The target was a cold-shock protein from Plantactinospora, or possibly one domain of it. Its site spanned strands and loops that mixed nonpolar and charged side chains.

Target sequence: MGPAGKPPKDPTDRIPADTIGGWITRGGSGPCYGLVDDDGVEYALHGTGAGTLAVGTRVVATIGPAPADVDCGPGRPVQLRSVRRLT

Starting minibinder, 83 residues: SEEKEYARRLARVMKERRRLTTEALDLLSRKGLKKEMRSLLRKIISFRRKIKSNKMSYKQQYEVFRKVNKELRILLAELKAAQ

Predicted complex (target, then binder):
């Protein structure tokens, strides 16, 4: 057991919002997509009805807890609730 | 204290890194350079994972972000010069 108390909080250690902005890294017609946010965090998105997203598309997505028994590839697994293209 | 000072410095360079990354990715996207975009984002993922796994101090993290920001500014200058 190491000594030392808790390390100081990371200055960007904020409560995660249910909305993330980022870039599509794995696209197609779904239901699986990949996204990397502005901080470099990779997400594995699962969402039916989101349609086709091209790799390199800038998006804002609303996410939720990962669905059970779904594997959409590398990244933090999350449900994709909605997505908006920012052109 | 020294710890509080580095926490403030770290917050500033982390905010700047987000701004620089967003600007660089926007330019890369407009130029159609998708492979370069992925490479940049994977490098960002890699250095942040290394910070976490090594349990770096605020001072150590600050120095890493300073170096990353310097590299990003160089990249941005090159992208802007190429038009």
């Amino acid at each position: 057991m190491g000594p030392a108390g808790k390390p100081p909080k990371d200055p960007t250690d904020r409560i995660p919002a249910d909305t993330i902005g980022g870039w599509i890294t794995r696209g197609g017609s779904g239901p699986c997509y990949g996204l990397v946010d502005d901080d470099g965090v990779e997400y594995a998105l699962h969402g039916t009805g989101a349609g086709t997203l091209a790799v390199g598309t800038r998006v804002v997505a609303t996410i939720g807890p990962a669905p059970a028994d779904v594997d959409c590839g590398p990244g933090r697994p999350v449900q994709l609730r909605s997505v908006r293209r920012l052109t | 204290s020294e710890e509080k000072e580095y926490a403030r410095r770290l917050a500033r360079v982390m905010k700047e890194r987000r701004r620089l990354t967003t600007e660089a990715l926007d330019l890369l996207s407009r130029k159609g350079l998708k492979k370069e975009m992925r490479s940049l984002l994977r490098k960002i993922i890699s250095f942040r994972r290394k910070i976490k796994s090594n349990k770096m101090s605020y001072k150590q993290q600050y120095e890493v972000f300073r170096k990353v920001n310097k590299e990003l500014r160089i990249l941005l200058a090159e992208l802007k010069a190429a038009q």

Every structure and outcome here was computed, with no affinity measurements behind it. Each variant was built on and compared with the best design so far, which I call the reference. Initially that was the starting design, which could not be placed confidently on the target.

The first mutation was R17E, in binder helix 1, where the arginine had no reliable contacts. Predicted binding held about level, and the reference stayed. The placement remained uncertain despite the charge reversal.

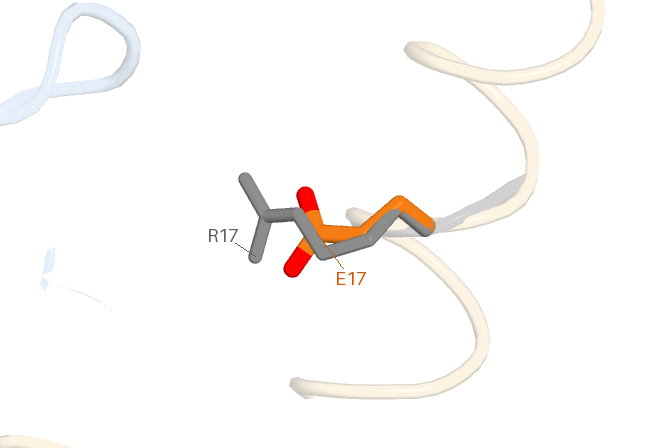
R17E with no target residue near enough to draw; close-ups show old side chains in gray, new ones in orange and target residues in blue. In every panel, a dashed line is a polar contact in that particular model; the discussion ignores those that don't recur across predictions.

I44V trimmed a methyl group from a helix 2 residue whose partners were also unknown. The computed result was a loss against the reference. Neither design docked convincingly, so contacts could not explain it.

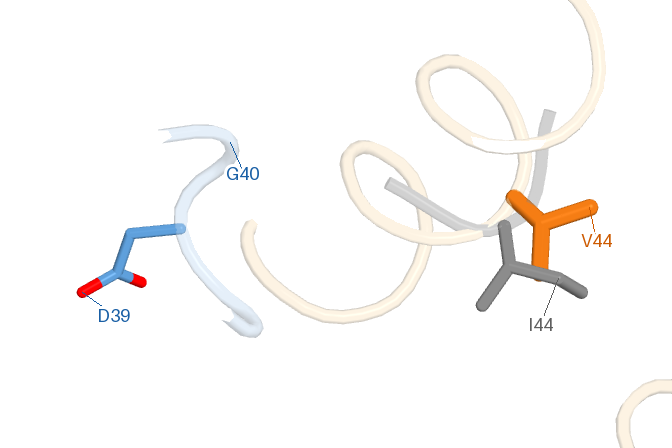
I44V beside target D39 and G40.

Next came K4A and L25M in helix 1 with L41M in helix 2, none at a position with established contacts. The prediction was a large improvement, and this became the reference. A defined interface appeared: binder M25 lay against target W23, and M41 against target W23, T25 and V36, while the new alanine had no steady partner. Flexible, nonpolar methionines plausibly fitted this strand surface better than branched leucines, though no mutation was tested alone.

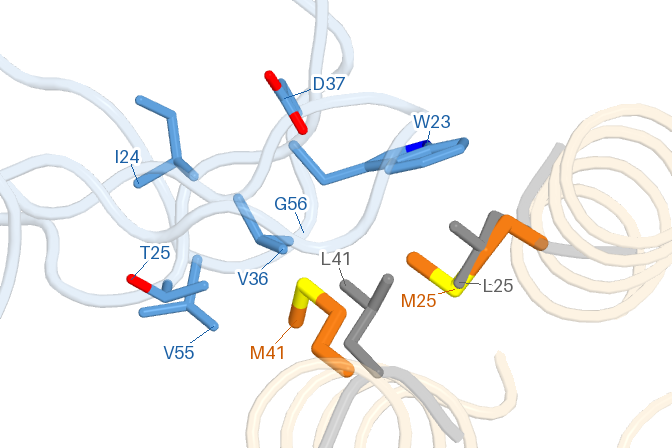
L41M and L25M with target residues including W23, T25 and V36.

I45Y enlarged a helix 2 residue touching target V36 and E42, while K55E reversed a loop charge with no steady partner. The pair was predicted to be very detrimental to binding. The binder lost its defined position, perhaps because tyrosine was too bulky there.

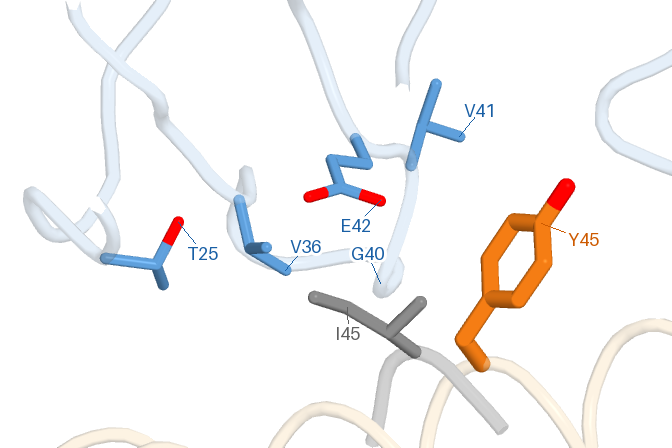
I45Y near target T25, V36 and E42.

A7L, R38E and I45V changed, respectively, a helix 1 residue without steady contacts, a helix 2 arginine against target V55, and the isoleucine on target V36 and E42. The model estimated sharply diminished binding and gave no dependable complex. Valine may have underfilled the contact, but the other mutations could also have been responsible.

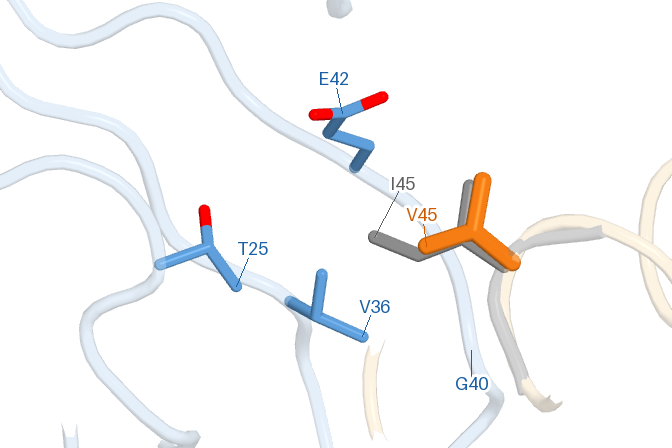
I45V with target T25, V36, G40 and E42.

Another variant combined R18K, M25V and I45Q. In helix 1, R18 had touched target D38 and formed a salt bridge with D39, while binder M25 and I45 had covered target W23 and V36. The computed call was much weaker binding, with uncertain docking. Lysine kept the charge, but a shorter valine and a polar glutamine may have spoiled the nonpolar packing.

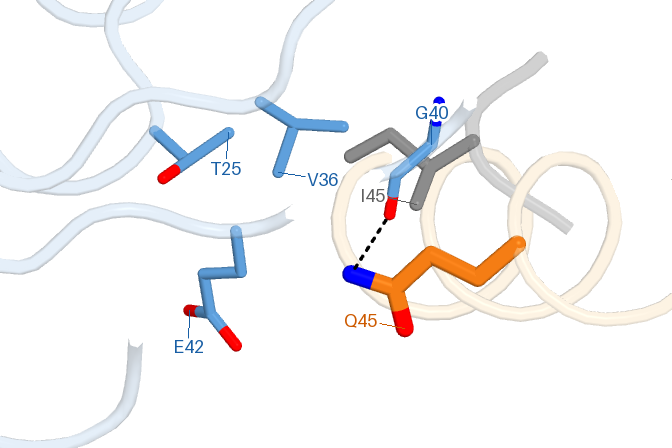
I45Q alongside target T25, V36, G40 and E42.

R17H, R38E and Y58P went in together. Binder R17 had hydrogen-bonded to the backbone of target D38 and touched D39, R38 had met target V55, and Y58 in helix 3 had rested on target P8. Predicted binding worsened greatly, and no clear arrangement emerged. Removing positive charge near acidic loops could have hurt, as could proline's backbone constraints.

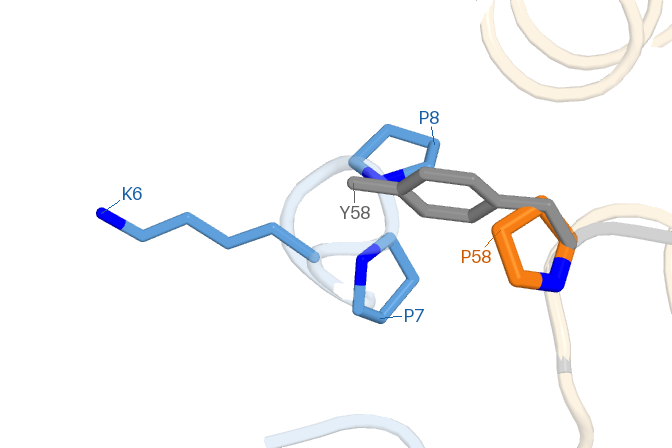
Y58P overlaid on the reference pose, with target K6, P7 and P8.

A7W added bulk where alanine had no steady partner, and K52M replaced a helix 2 lysine paired with target D13. The modelled result was a large loss, with the placement unresolved. Methionine could not form that salt bridge, a plausible cause, although the tryptophan's effect was not separated.

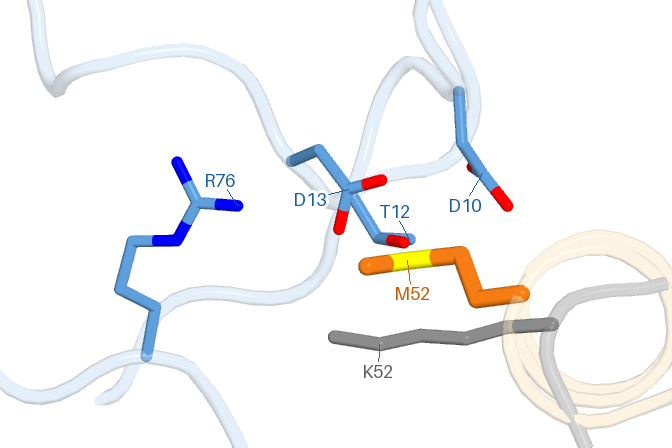
K52M on the reference pose, near target D10, T12, D13 and R76.

R17I, M41A and I44V altered the arginine at target D38 and D39, the methionine spanning target W23, T25 and V36, and an isoleucine grazing target V36 and G40. This was a severe predicted regression that left no trustworthy interface. Alanine probably left a gap over the strands, and isoleucine could not supply arginine's hydrogen bond.

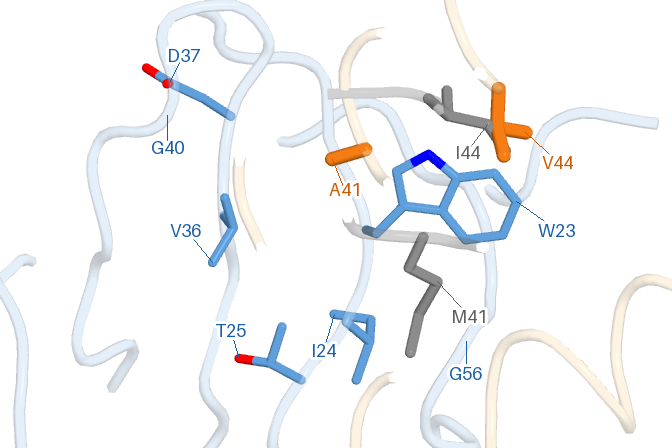
M41A and I44V with target W23, T25, V36 and G40.

In the E3K, Y58L and Q61A variant, only the tyrosine had held a steady contact, with target P8. The set was predicted to be highly detrimental, and the docking became ambiguous. Aromatic rings often pack well against proline, so losing the ring may have mattered.

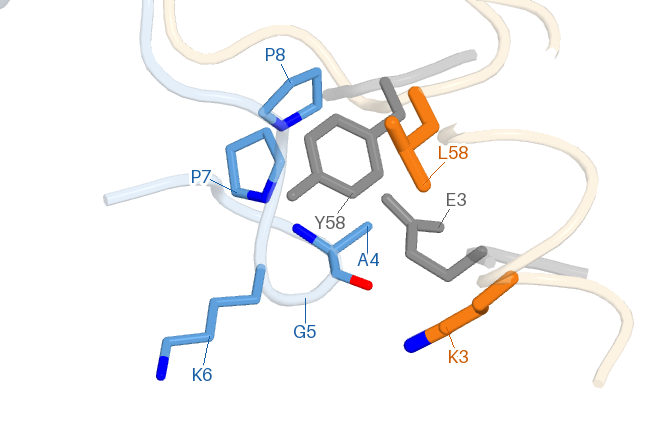
Y58L and E3K on the reference pose, beside target A4 through P8.

M41K, I45M and R48S all fell in helix 2. The first two positions had shared target V36, and R48 had formed a salt bridge with target D10 while touching G40. The model estimated far poorer binding and could not settle on a placement. Putting charge on a nonpolar patch while removing an ion pair was a likely burden.

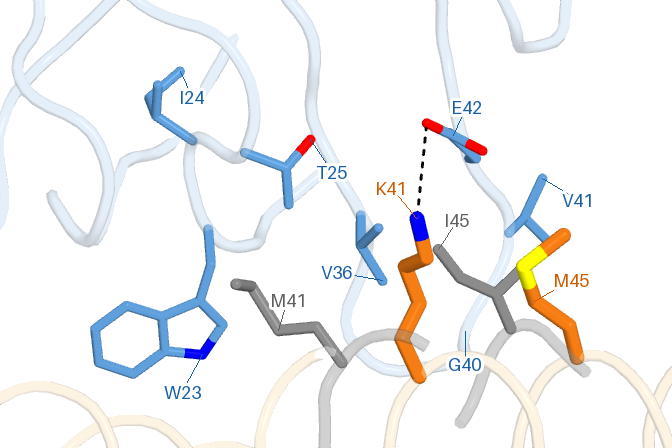
M41K and I45M facing target W23, T25, V36 and E42.

K52P and Y58A replaced the binder's partners for target D13 and P8. Binding was computed to be much weaker, with no reliable geometry. Both contacts were presumably lost, and proline may also have distorted helix 2.

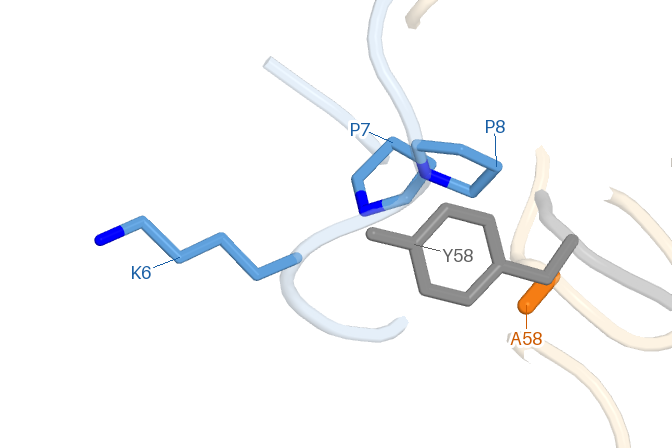
Y58A laid onto the reference pose, with target K6, P7 and P8.

I44N made a light contact with target V36 and G40 polar, and Y58V shortened the side chain on target P8. Predicted binding fell steeply, and the complex was poorly defined. Reduced nonpolar coverage or the modest helix propensity of both replacements might have contributed.

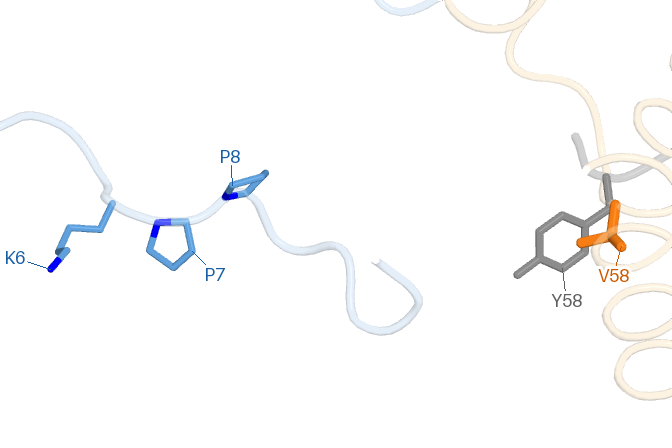
Y58V near target K6, P7 and P8.

M25E, I44M and I51R changed the methionine on target W23 and two helix 2 isoleucines, which had brushed target V36 and G40, and target D10, respectively. The calculation returned a heavy loss and no credible docking. Arginine might have suited the nearby aspartate, but glutamate seemed a poor cover for tryptophan.

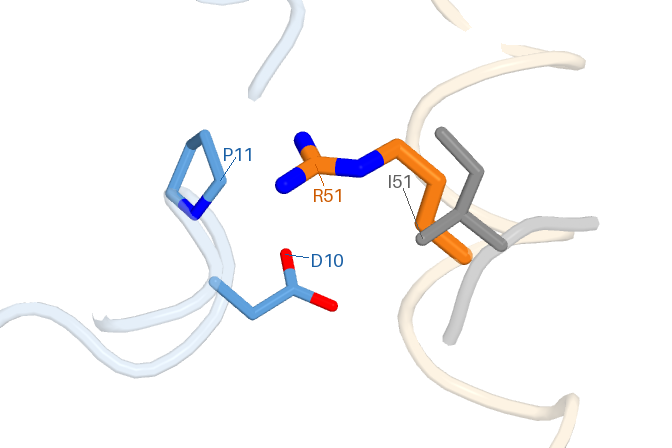
I51R on the reference pose, beside target D10 and P11.

R48V replaced the arginine contacting target D10 and G40, while Y58F removed the hydroxyl from the ring on target P8. The prediction was a major regression, without a secure placement. The missing salt bridge was the more obvious suspect, but a role for the hydroxyl could not be excluded.

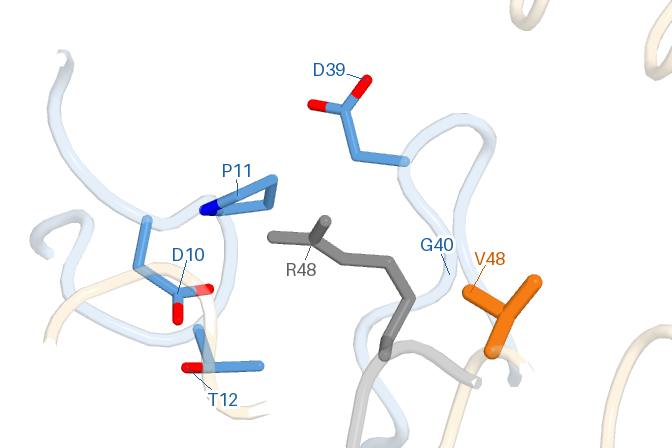
R48V on the reference pose, with target D10, T12, D39 and G40.

T21V swapped a hydroxyl for a methyl on a helix 1 residue touching target W23. It was predicted to be strongly beneficial and became the reference. V21 still met the tryptophan, but the binder shifted: R18 gained packing against target D39 and I44 against target V36, while R17 lost its hydrogen bond to the target D38 backbone. Valine has nearly threonine's shape, so the gain probably came from a fully nonpolar surface against the ring, along with the adjusted fit.

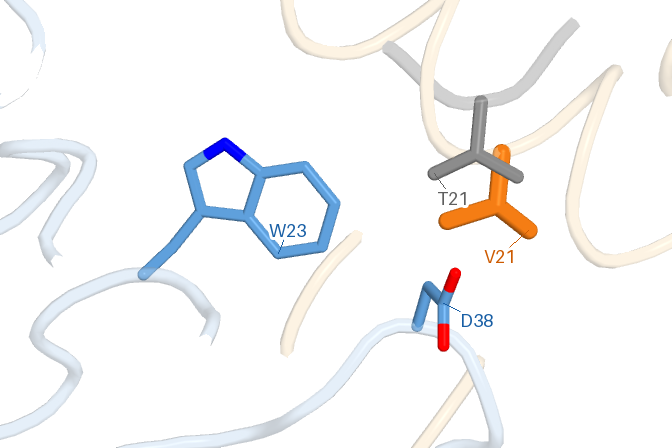
T21V with target W23 and D38.

E3K and S29Q followed, both in helix 1. E3 had only grazed target A4, and S29 had no steady partner. The model estimated improved binding, making this the reference. Neither new side chain held a steady contact, but the pose moved again. Binder L10 now met target P11, M14 met target T12, and R48 hydrogen-bonded to that threonine's backbone. The benefit looked indirect, perhaps through overall charge or helix stability, and could not be assigned to either mutation.

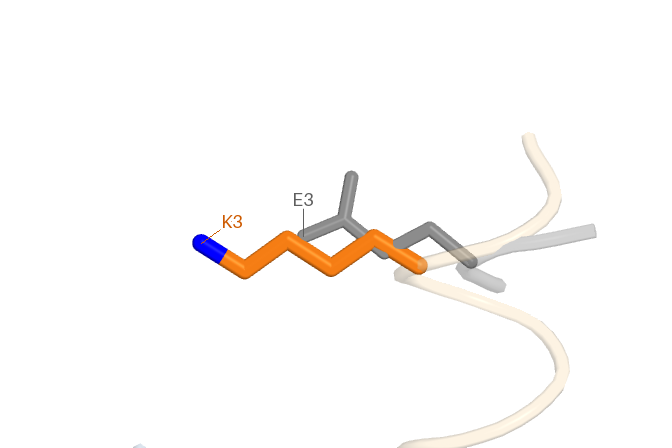
E3K with the old binder laid onto the new pose and no target residue within drawing range.

R18L, M25A and K52R replaced the arginine at target D38 and D39, the methionine on target W23, and the lysine bonded to target T12 and D13. The computed call was far weaker binding, with the placement uncertain. Any relief of repulsion between binder R18 and target R14 was apparently outweighed, possibly by the lost D39 salt bridge and reduced tryptophan coverage.

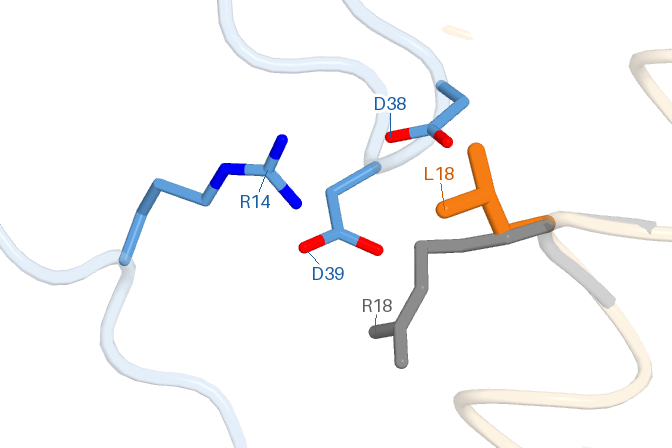
R18L on the reference pose, near target R14, D38 and D39.

A11E, R38Q and V68A changed an alanine just reaching target P11, the arginine on target V55, and a helix 3 valine without steady target contacts. Predicted binding held, so the reference stayed. Binder E11 lay against target P11, and Q38 kept the contact with target V55, suggesting that position 38 did not strictly need a positive charge.

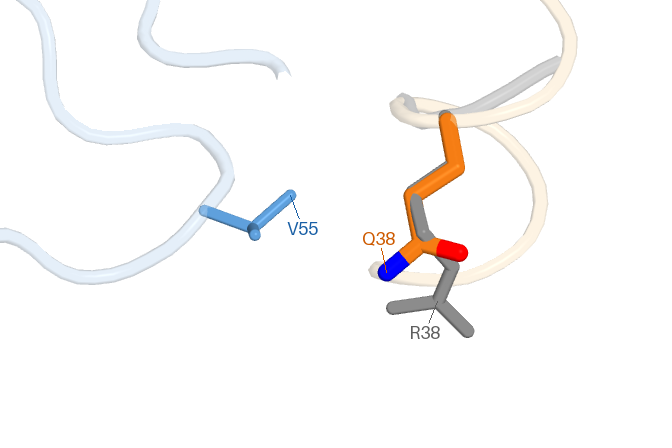
R38Q beside target V55.

The best design overall carried E3K, K4A, T21V, L25M, S29Q and L41M. It had a confidently modelled interface and far better predicted binding than the start.

Final sequence: SEKAEYARRLARVMKERRRLVTEAMDLLQRKGLKKEMRSLMRKIISFRRKIKSNKMSYKQQYEVFRKVNKELRILLAELKAAQ

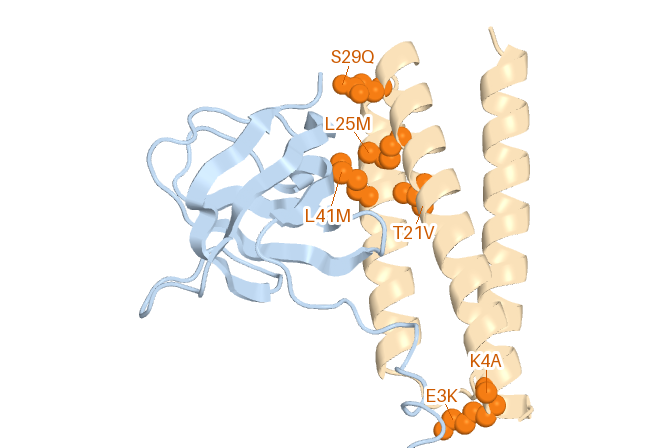
The final complex, with the target pale blue, the binder pale orange and side chains that differ from the start as orange spheres.

For this target, the predictions favored nonpolar coverage of the strands. Binder V21, M25 and M41 gathered around target W23 together with T22, while M41, I44 and I45 covered target V36. Valine at 21 had the cleanest support, since it was tested alone, whereas the methionines arrived together.

Around that patch, the favored design offered long, positive side chains to the target's acids: binder R18 to target D39, R49 to target E42, and K52 to target D13. Binder R48 and K52 also hydrogen-bonded to target T12, and L10, M14, I51 and Y58 packed along the target's P11 and T12 loop segment.

The predictions argued against small or charged residues at binder positions 25 and 41, against replacing I45 or Y58, and against removing the charges at 18, 48 and 52. Those warnings all came from combined mutations, so the individual culprits remained uncertain. The best-supported choice was a close nonpolar fit over target W23 and V36, with the surrounding salt bridges kept intact.